Biochemist: The target is the TRX domain-containing, spermatogenesis-associated protein 20-like protein of a Pseudomonadota bacterium: MKIKFLFLIAFLGFHLNVNSEILNNSEITWHGWTDKTLTQAKAINRLVLISLTAEWCQFCKKMDAVTYQDKAVIDELNKHYLTIKADEAKYPDIAKRYAKIGRPGTIILDHKGNILLAKTGYLKPQWMLWTLQAVKEESNNKNG

The starting design is a 67-residue minibinder: NLEKEAEELEREFRRAFLKLMRESDGDEDAANGEPLDKKLQKLMKQFKKLMKKVLGEEDEEEEQEEQ

This is the structural model for those sequences.
């Protein structure tokens, strides 16, 4: 009876801590590209980020596992971006439109579809965060 | 005031960082004679030095100057 209570209390405390961290951990809402993407971005006052990927791309997998799992990157994307995952096999027209950009590719658009940034290669979390913040700040100044 | 100066420095840093990101397309770093990592390290050093001046000099050195 005494051992049973001590084990139960420790077990409950451990579960509560784990659940609290899981509840605080948000995820990126990934969308596909459609004919309405730019209209949606305008309606919610967001920039568009395109993550250009391929199934064969190992650095794309690293970017998904590290950069796009960083809490600050997730928070910035979920606040200020409409985030598109464009696998080249699923979105061949997007891959052709941005054929000069490698995989992983990062493309940021305004509401009119103008390219604000187009970058090839793995971006570690800190570089992605600074990029997202800088492009947003730049676009705010130009909307004046 | 102190908070406005720090915020302006952060915005200037991010602006300069974005310029570096746009200038370093692909493996262009070797062609320009200075890799992106070194340009970023110089920017980071400059930013830290200016931020220390904004924050550090106002707090601790003013207390000693009261004497």
């Amino acid at each position: 009876m005494k051992i049973k209570f001590l084990f139960l209390i420790a077990f409950l405390g451990f579960h509560l801590n784990v659940n609290s961290e899981i509840l605080n951990n948000s995820e990126i809402t990934w969308h596909g590209w459609t004919d309405k993407t730019l209209t949606q971005a305008k309606a919610i006052n967001r920039l568009v980020l395109i993550s250009l990927t391929a199934e064969w791309c190992q650095f794309c997998k690293k970017m998904d596992a590290v950069t796009y799992q960083d809490k600050a990157v997730i928070d910035e994307l979920n606040k200020h971006y409409l985030t598109i995952k464009a696998d080249e096999a699923k979105y061949p027209d997007i891959a052709k439109r941005y054929a000069k950009i490698g995989r992983p590719g990062t493309i940021i658009l305004d509401h009119k579809g103008n390219i604000l940034l187009a970058k090839t290669g793995y971006l570690k979390p800190q570089w992605m965060l600074w990029t997202l913040q800088a492009v947003k700040e730049e676009s705010n100044n130009k909307n004046g | 005031n102190l908070e406005k100066e720090a915020e302006e420095l952060e915005r200037e840093f991010r602006r300069a960082f974005l310029k570096l990101m746009r200038e370093s397309d692909g493996d262009e770093d070797a062609a320009n004679g200075e890799p992106l990592d070194k340009k970023l390290q110089k920017l980071m050093k400059q930013f830290k030095k200016l931020m220390k001046k904004v924050l550090g000099e106002e707090d601790e050195e003013e207390e000693q100057e009261e004497q």

Where do they meet?

Structural biologist: All structures and binding outcomes here are computed estimates, not measurements. The site is a target helix bearing Trp127, Trp130, Ala134, Val135, Glu137 and Glu138, beside a strand carrying Lys119. The binder presents two helices joined by a loop. Phe59 and residues numbered above 100 are the target's; the rest, including every substitution, are the binder's.

Biochemist: Would Arg11Trp, Leu18Met, Met21Arg and Leu36Met make a stronger or weaker binder?

Structural biologist: Much weaker, by prediction, with no reliable binding arrangement. In the parent, the best design so far, Leu18 rests on Ala134 and Val135, Leu36 on Trp127, and Met21 on Lys119. Arginine at 21 may repel that lysine, though no substitution is tested alone.

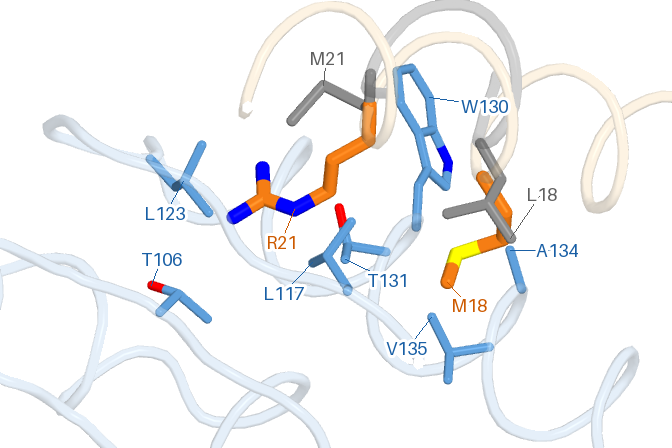
Met21Arg and Leu18Met overlaid on the parent's pose near Ala134 and Val135, with old side chains gray, new ones orange and target residues blue. Throughout, dashed lines are the polar contacts of just the one model drawn; the description keeps to bonds found in a majority of the models.

Biochemist: Tighter or looser after Arg11Lys, Phe17Leu, Ser24Ile and Met44Tyr?

Structural biologist: Neither, as modelled, so the parent stays. Leu17 keeps phenylalanine's packing on Trp130 and Thr131 but misses Trp127, while Tyr44 takes over methionine's contact with Trp130. Ile24 retains only the backbone hydrogen bond to Lys119. Gains elsewhere, including Asp37 bonding to Trp127, may offset the losses.

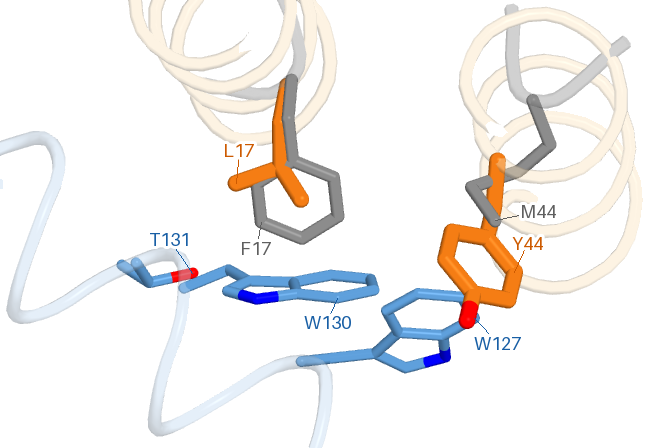
Phe17Leu and Met44Tyr beside Trp127, Trp130 and Thr131.

Biochemist: Do Phe17Trp, Leu18Ile, Asp37Leu and Met44Phe improve the fit?

Structural biologist: No, predicted binding worsens. Trp17 hydrogen-bonds to Thr131, but the binder shifts: Ile18 loses Ala134, Phe44 leaves Trp130, and Leu36 and Leu40 come off the tryptophans. The larger rings may hold the second helix away.

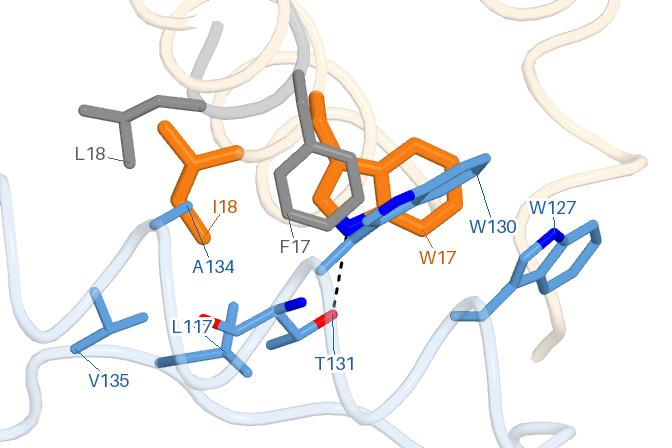
Phe17Trp and Leu18Ile near Trp130, Thr131 and Val135, with the parent overlaid on the new pose.

Biochemist: Are Phe17Asp, Leu18Asn, Asp25Glu and Leu40Thr an upgrade?

Structural biologist: A large predicted downgrade, leaving the binder's placement uncertain. Phe17, Leu18 and Leu40 cover the target's tryptophans, Ala134 and Val135. Polar replacements would probably shed water there without finding enough hydrogen-bond partners.

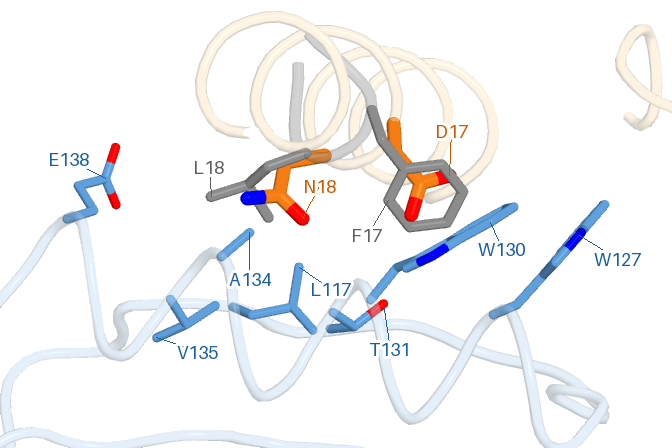
Phe17Asp and Leu18Asn overlaid on the parent's pose near Trp130, Ala134 and Val135.

Biochemist: Do Arg14His, Phe17Leu, Met21Lys and Asp37Glu improve, impair or maintain binding?

Structural biologist: They are expected to impair it severely; no dependable pose emerges. Leu17 was tolerated earlier, so I suspect the others. Histidine is too short and usually too neutral to copy Arg14's salt bridge with Glu137, and Lys21 again brings positive charge toward Lys119.

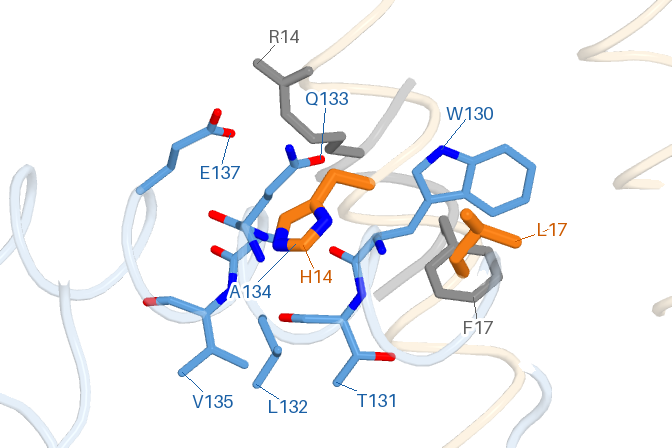
Arg14His and Phe17Leu overlaid on the parent's pose near Trp130 and Glu137.

Biochemist: Your verdict on Arg14Gln, Phe17Leu, Arg22Asp and Met44Arg: help, hindrance or neither?

Structural biologist: A major predicted hindrance, without a trustworthy pose. Arg14 pairs with Glu137, while Arg22 pairs with Glu138 and hydrogen-bonds to Leu116's backbone. Neither replacement is positive, and Asp22 could repel Glu138.

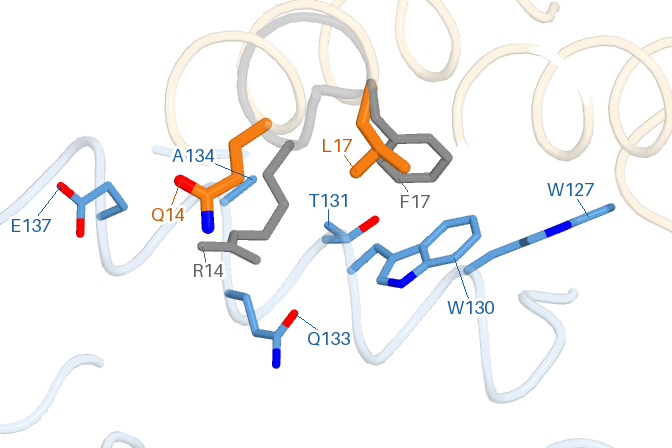
Arg14Gln and Phe17Leu beside Trp130, Gln133 and Glu137.

Biochemist: Stronger or weaker with Phe13Leu, Arg14Tyr, Phe17Ile and Ser24Ile?

Structural biologist: Far weaker in the prediction, and the binding geometry is unresolved. Both phenylalanine rings against Trp130 disappear along with Arg14's charge, plausibly weakening packing and ion pairing together.

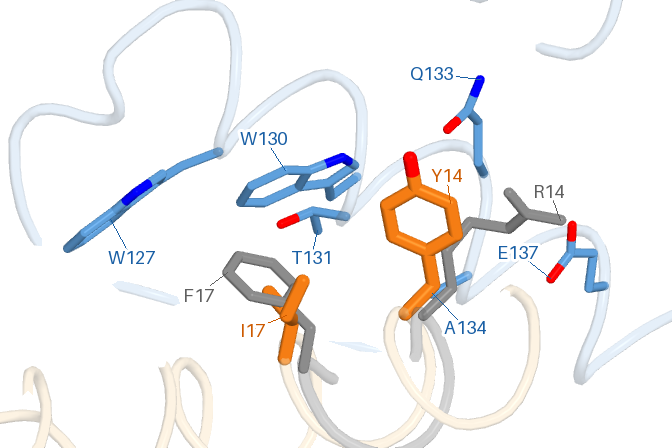
Arg14Tyr and Phe17Ile overlaid on the parent's pose near Trp130 and Glu137.

Biochemist: Tighter or looser after Phe17Met, Met21Ser, Ser24Asp and Asp25Glu?

Structural biologist: Much looser, as computed, with no settled pose. Serine offers little to replace Met21's packing along Lys119, and Ser24's hydroxyl goes too. Extra negative charge near that lysine apparently cannot rescue this combination.

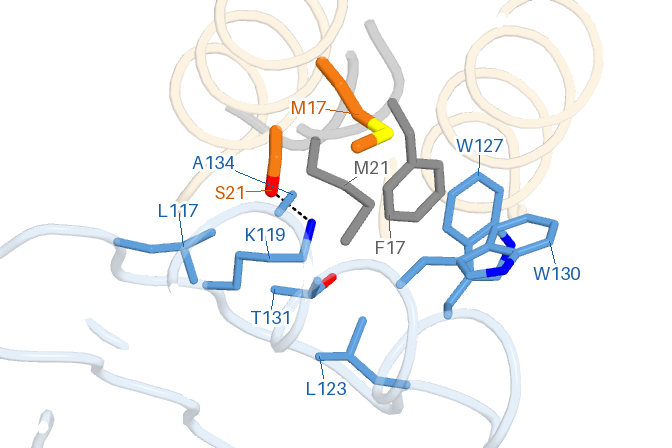
Phe17Met and Met21Ser beside Lys119, Trp127 and Trp130.

Biochemist: Do Phe17Val, Ser24His, Pro35Val and Leu50Gln improve complementarity?

Structural biologist: No, modelled binding worsens. The binder moves, and Val17 only grazes Thr131 where phenylalanine reached both tryptophans. His24 keeps just the backbone bond to Lys119; positions 35 and 50 remain off the interface. The lost packing may explain the drop in this setting.

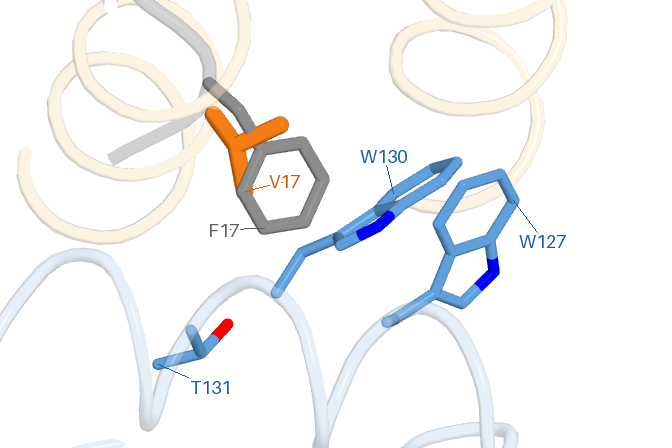
Phe17Val beside Trp127, Trp130 and Thr131.

Biochemist: Are Arg11Lys, Arg14Lys, Phe17Asn and Leu36Ala an upgrade?

Structural biologist: A steep predicted downgrade, with no credible placement. The lysines preserve charge, but polar Asn17 and small Ala36 probably leave Trp127 and Trp130 poorly covered.

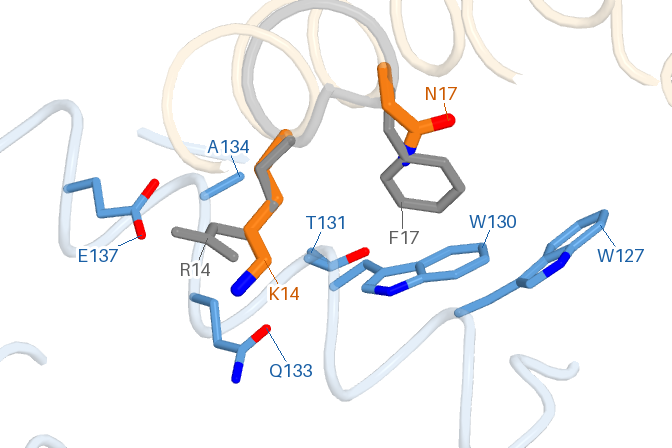
Arg14Lys and Phe17Asn overlaid on the parent's pose near Trp127, Trp130 and Glu137.

Biochemist: Would Phe13Tyr, Arg14Thr, Phe17Arg and Asp37Trp improve, impair or maintain binding?

Structural biologist: The prediction is heavy impairment and an uncertain pose. Threonine cannot form Arg14's salt bridge, and Arg17 puts a charge where phenylalanine sat against the tryptophans, which is probably costly to bury.

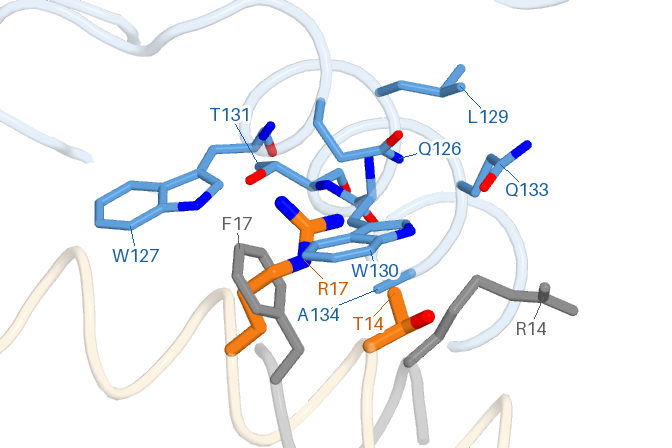
Arg14Thr and Phe17Arg overlaid on the parent's pose near Trp127, Trp130 and Gln133.

Biochemist: Help, hindrance or neither: Arg11Glu, Met21Val, Leu40Ala and Met44Leu?

Structural biologist: A predicted help, and all four pass into the new parent. Val21 still packs on Lys119 and Leu44 on Trp130, while Ala40 retains only Trp127. The binder resettles: Arg14 reaches Trp130, and Asp25 packs on Lys119 and bonds to Thr120's backbone, although Phe17 loses Thr131 and Ser24 its backbone bond. Smaller nonpolar side chains may permit this seating, despite Glu11 lying near the like-charged Glu137.

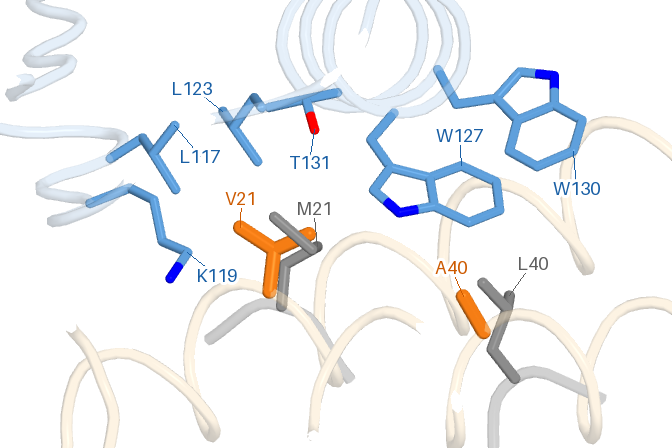
Met21Val and Leu40Ala beside Lys119, Trp127 and Trp130.

Biochemist: From that parent, stronger or weaker with Phe17Met, Arg22Pro, Ala30Thr and Ala40Val?

Structural biologist: Predicted to be much weaker, with no convincing pose. Proline is my main suspect, since it disrupts helices and removes Arg22's links to Glu138 and Leu116. Changes against the tryptophans at 17 and 40 could also contribute.

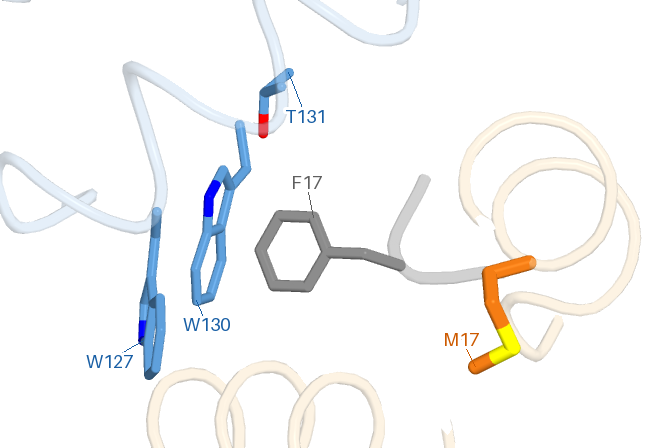
Phe17Met overlaid on the parent's pose near Trp127 and Trp130.

Biochemist: Tighter or looser after Arg14Lys, Leu36His, Asp37Glu and Leu44Ile?

Structural biologist: Far looser, as modelled. Lys14 keeps the Glu137 salt bridge but loses Trp130. Glu37 keeps aspartate's salt bridge to Lys124 but loses its hydrogen bond to Trp127, and the shifted Asp25 lets go of Thr120. Shape seems to matter beyond charge, though these contacts hardly explain so large a fall.

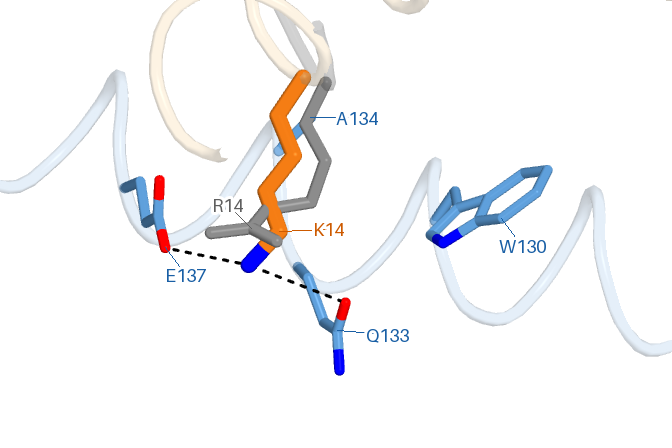
Arg14Lys beside Trp130, Gln133 and Glu137.

Biochemist: Do Glu11Asp, Phe13Trp, Phe17Tyr and Ala30Leu improve the fit?

Structural biologist: No, computed binding worsens sharply and the pose becomes unreliable. Both phenylalanines already touch Trp130, so bigger rings may crowd it. Leu30 also adds bulk where alanine skims Lys119, Thr120 and Gly121.

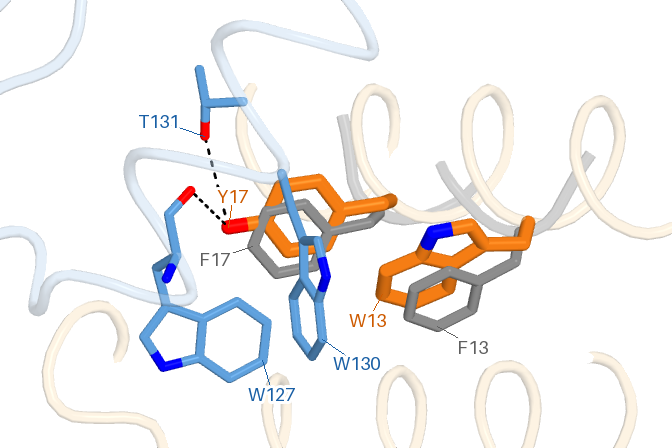
Phe17Tyr and Phe13Trp beside Trp127, Trp130 and Thr131.

Biochemist: Are Phe17Val, Ala30Gly, Ala31Gly and Ala40Leu an upgrade?

Structural biologist: Yes, a predicted upgrade, and this becomes the parent. Gly31 forms a backbone-to-backbone hydrogen bond with Tyr122, perhaps because glycines let the loop bend more freely. Val17 touches Trp130 but gives up Trp127, which the restored Leu40 and now Leu44 cover. Asp37 adds packing on Lys124, and Glu11's clash of charges eases, though Asp25 loses its contacts. Val17 appeared in a poorer design earlier, so its value probably depends on its surroundings.

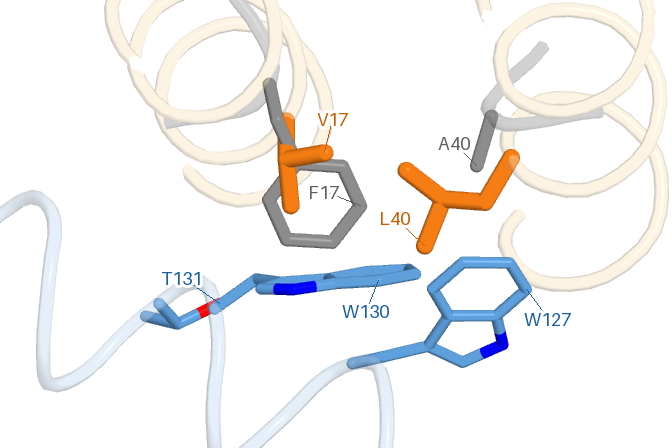
Phe17Val and Ala40Leu beside Trp127, Trp130 and Thr131.

Biochemist: Do Glu7Met, Glu11Lys, Arg14Leu and Gly26Leu improve, impair or maintain binding?

Structural biologist: They greatly impair predicted binding. Lys11 takes over the Glu137 salt bridge, but Leu14 misses Trp130. As the binder shifts, Gly31 loses Tyr122 and Asn32 leaves the target's Phe59. Relocating the charge apparently cannot make up for those losses.

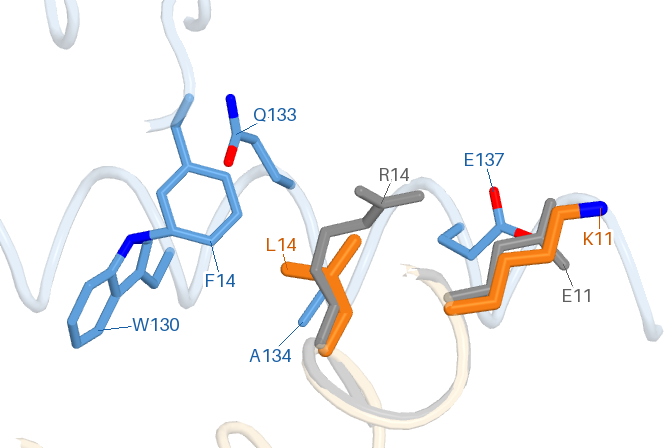
Arg14Leu and Glu11Lys near Trp130 and Glu137, with the parent overlaid on the new pose.

Biochemist: Your verdict on Arg14Leu, Leu20Ile, Gly26Leu and Glu57Asp?

Structural biologist: A hindrance, by prediction. Leu14 packs on Trp130, Gln133 and Ala134 but cannot pair with Glu137, which now has Glu11 close by. In the shifted pose, Val21's backbone bonds to Lys119 in place of Ser24. The missing salt bridge is a plausible cause, though Leu26, shared with the previous design, could also disturb the loop.

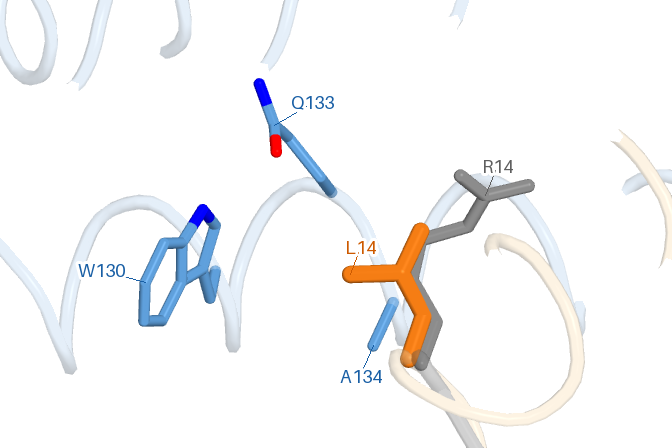
Arg14Leu near Trp130, Gln133 and Ala134, with the parent overlaid on the new pose.

Biochemist: Stronger or weaker with Gly33Ala, Leu36Val, Asp37Arg and Leu40Phe?

Structural biologist: Much weaker, as computed. Arg37 sets a positive charge beside Lys124, where aspartate made a salt bridge, and loses the hydrogen bond to Trp127. Phe40 still packs on Trp127, but the binder moves, the loop releases Tyr122 and Phe59, and Arg14 leaves Trp130. Repulsion probably contributes.

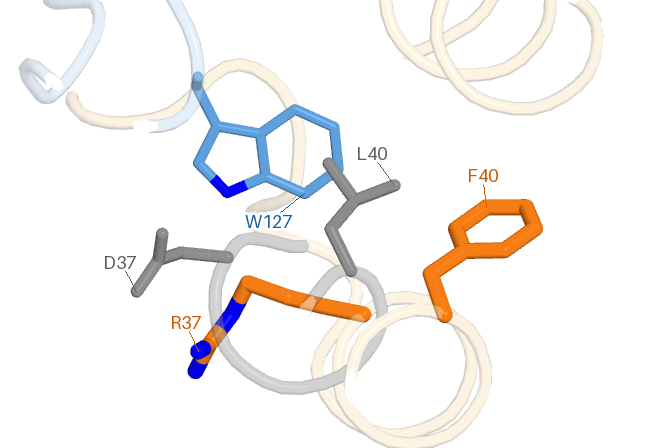
Asp37Arg and Leu40Phe near Trp127, with the parent overlaid on the new pose.

Biochemist: Which design is best overall?

Structural biologist: The one carrying Arg11Glu, Phe17Val, Met21Val, Ala30Gly, Ala31Gly and Met44Leu, with Leu40 restored. Its interface is confidently modelled, and it is predicted to bind better than the start: NLEKEAEELEEEFRRAVLKLVRESDGDEDGGNGEPLDKKLQKLLKQFKKLMKKVLGEEDEEEEQEEQ

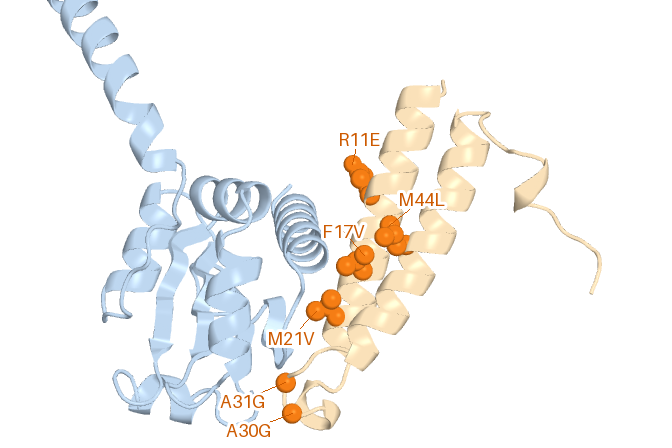
The whole final complex, target pale blue and binder pale orange, with side chains that differ from the start as orange spheres.

Biochemist: So what does this target want?

Structural biologist: Substitutions came in groups, so individual roles are inferences. The predictions favor nonpolar cover for the target helix: Phe13, Val17 and Leu44 on Trp130, Leu40 and Leu44 on Trp127, and Leu18 on Ala134 and Val135. Around that, they favor Arg14 against Glu137 and Trp130, Arg22 against Glu138, and Asp37 against Lys124 and Trp127. Lys119 suits a nonpolar residue at 21 and a hydrogen bond from Ser24, while a flexible loop with Gly31 can meet Tyr122's backbone.

They disfavor polar or charged residues at 17, larger rings at 13 and 17, positive charge at 21 or 37, and losing the arginine at 14 or 22, even to lysine at 14.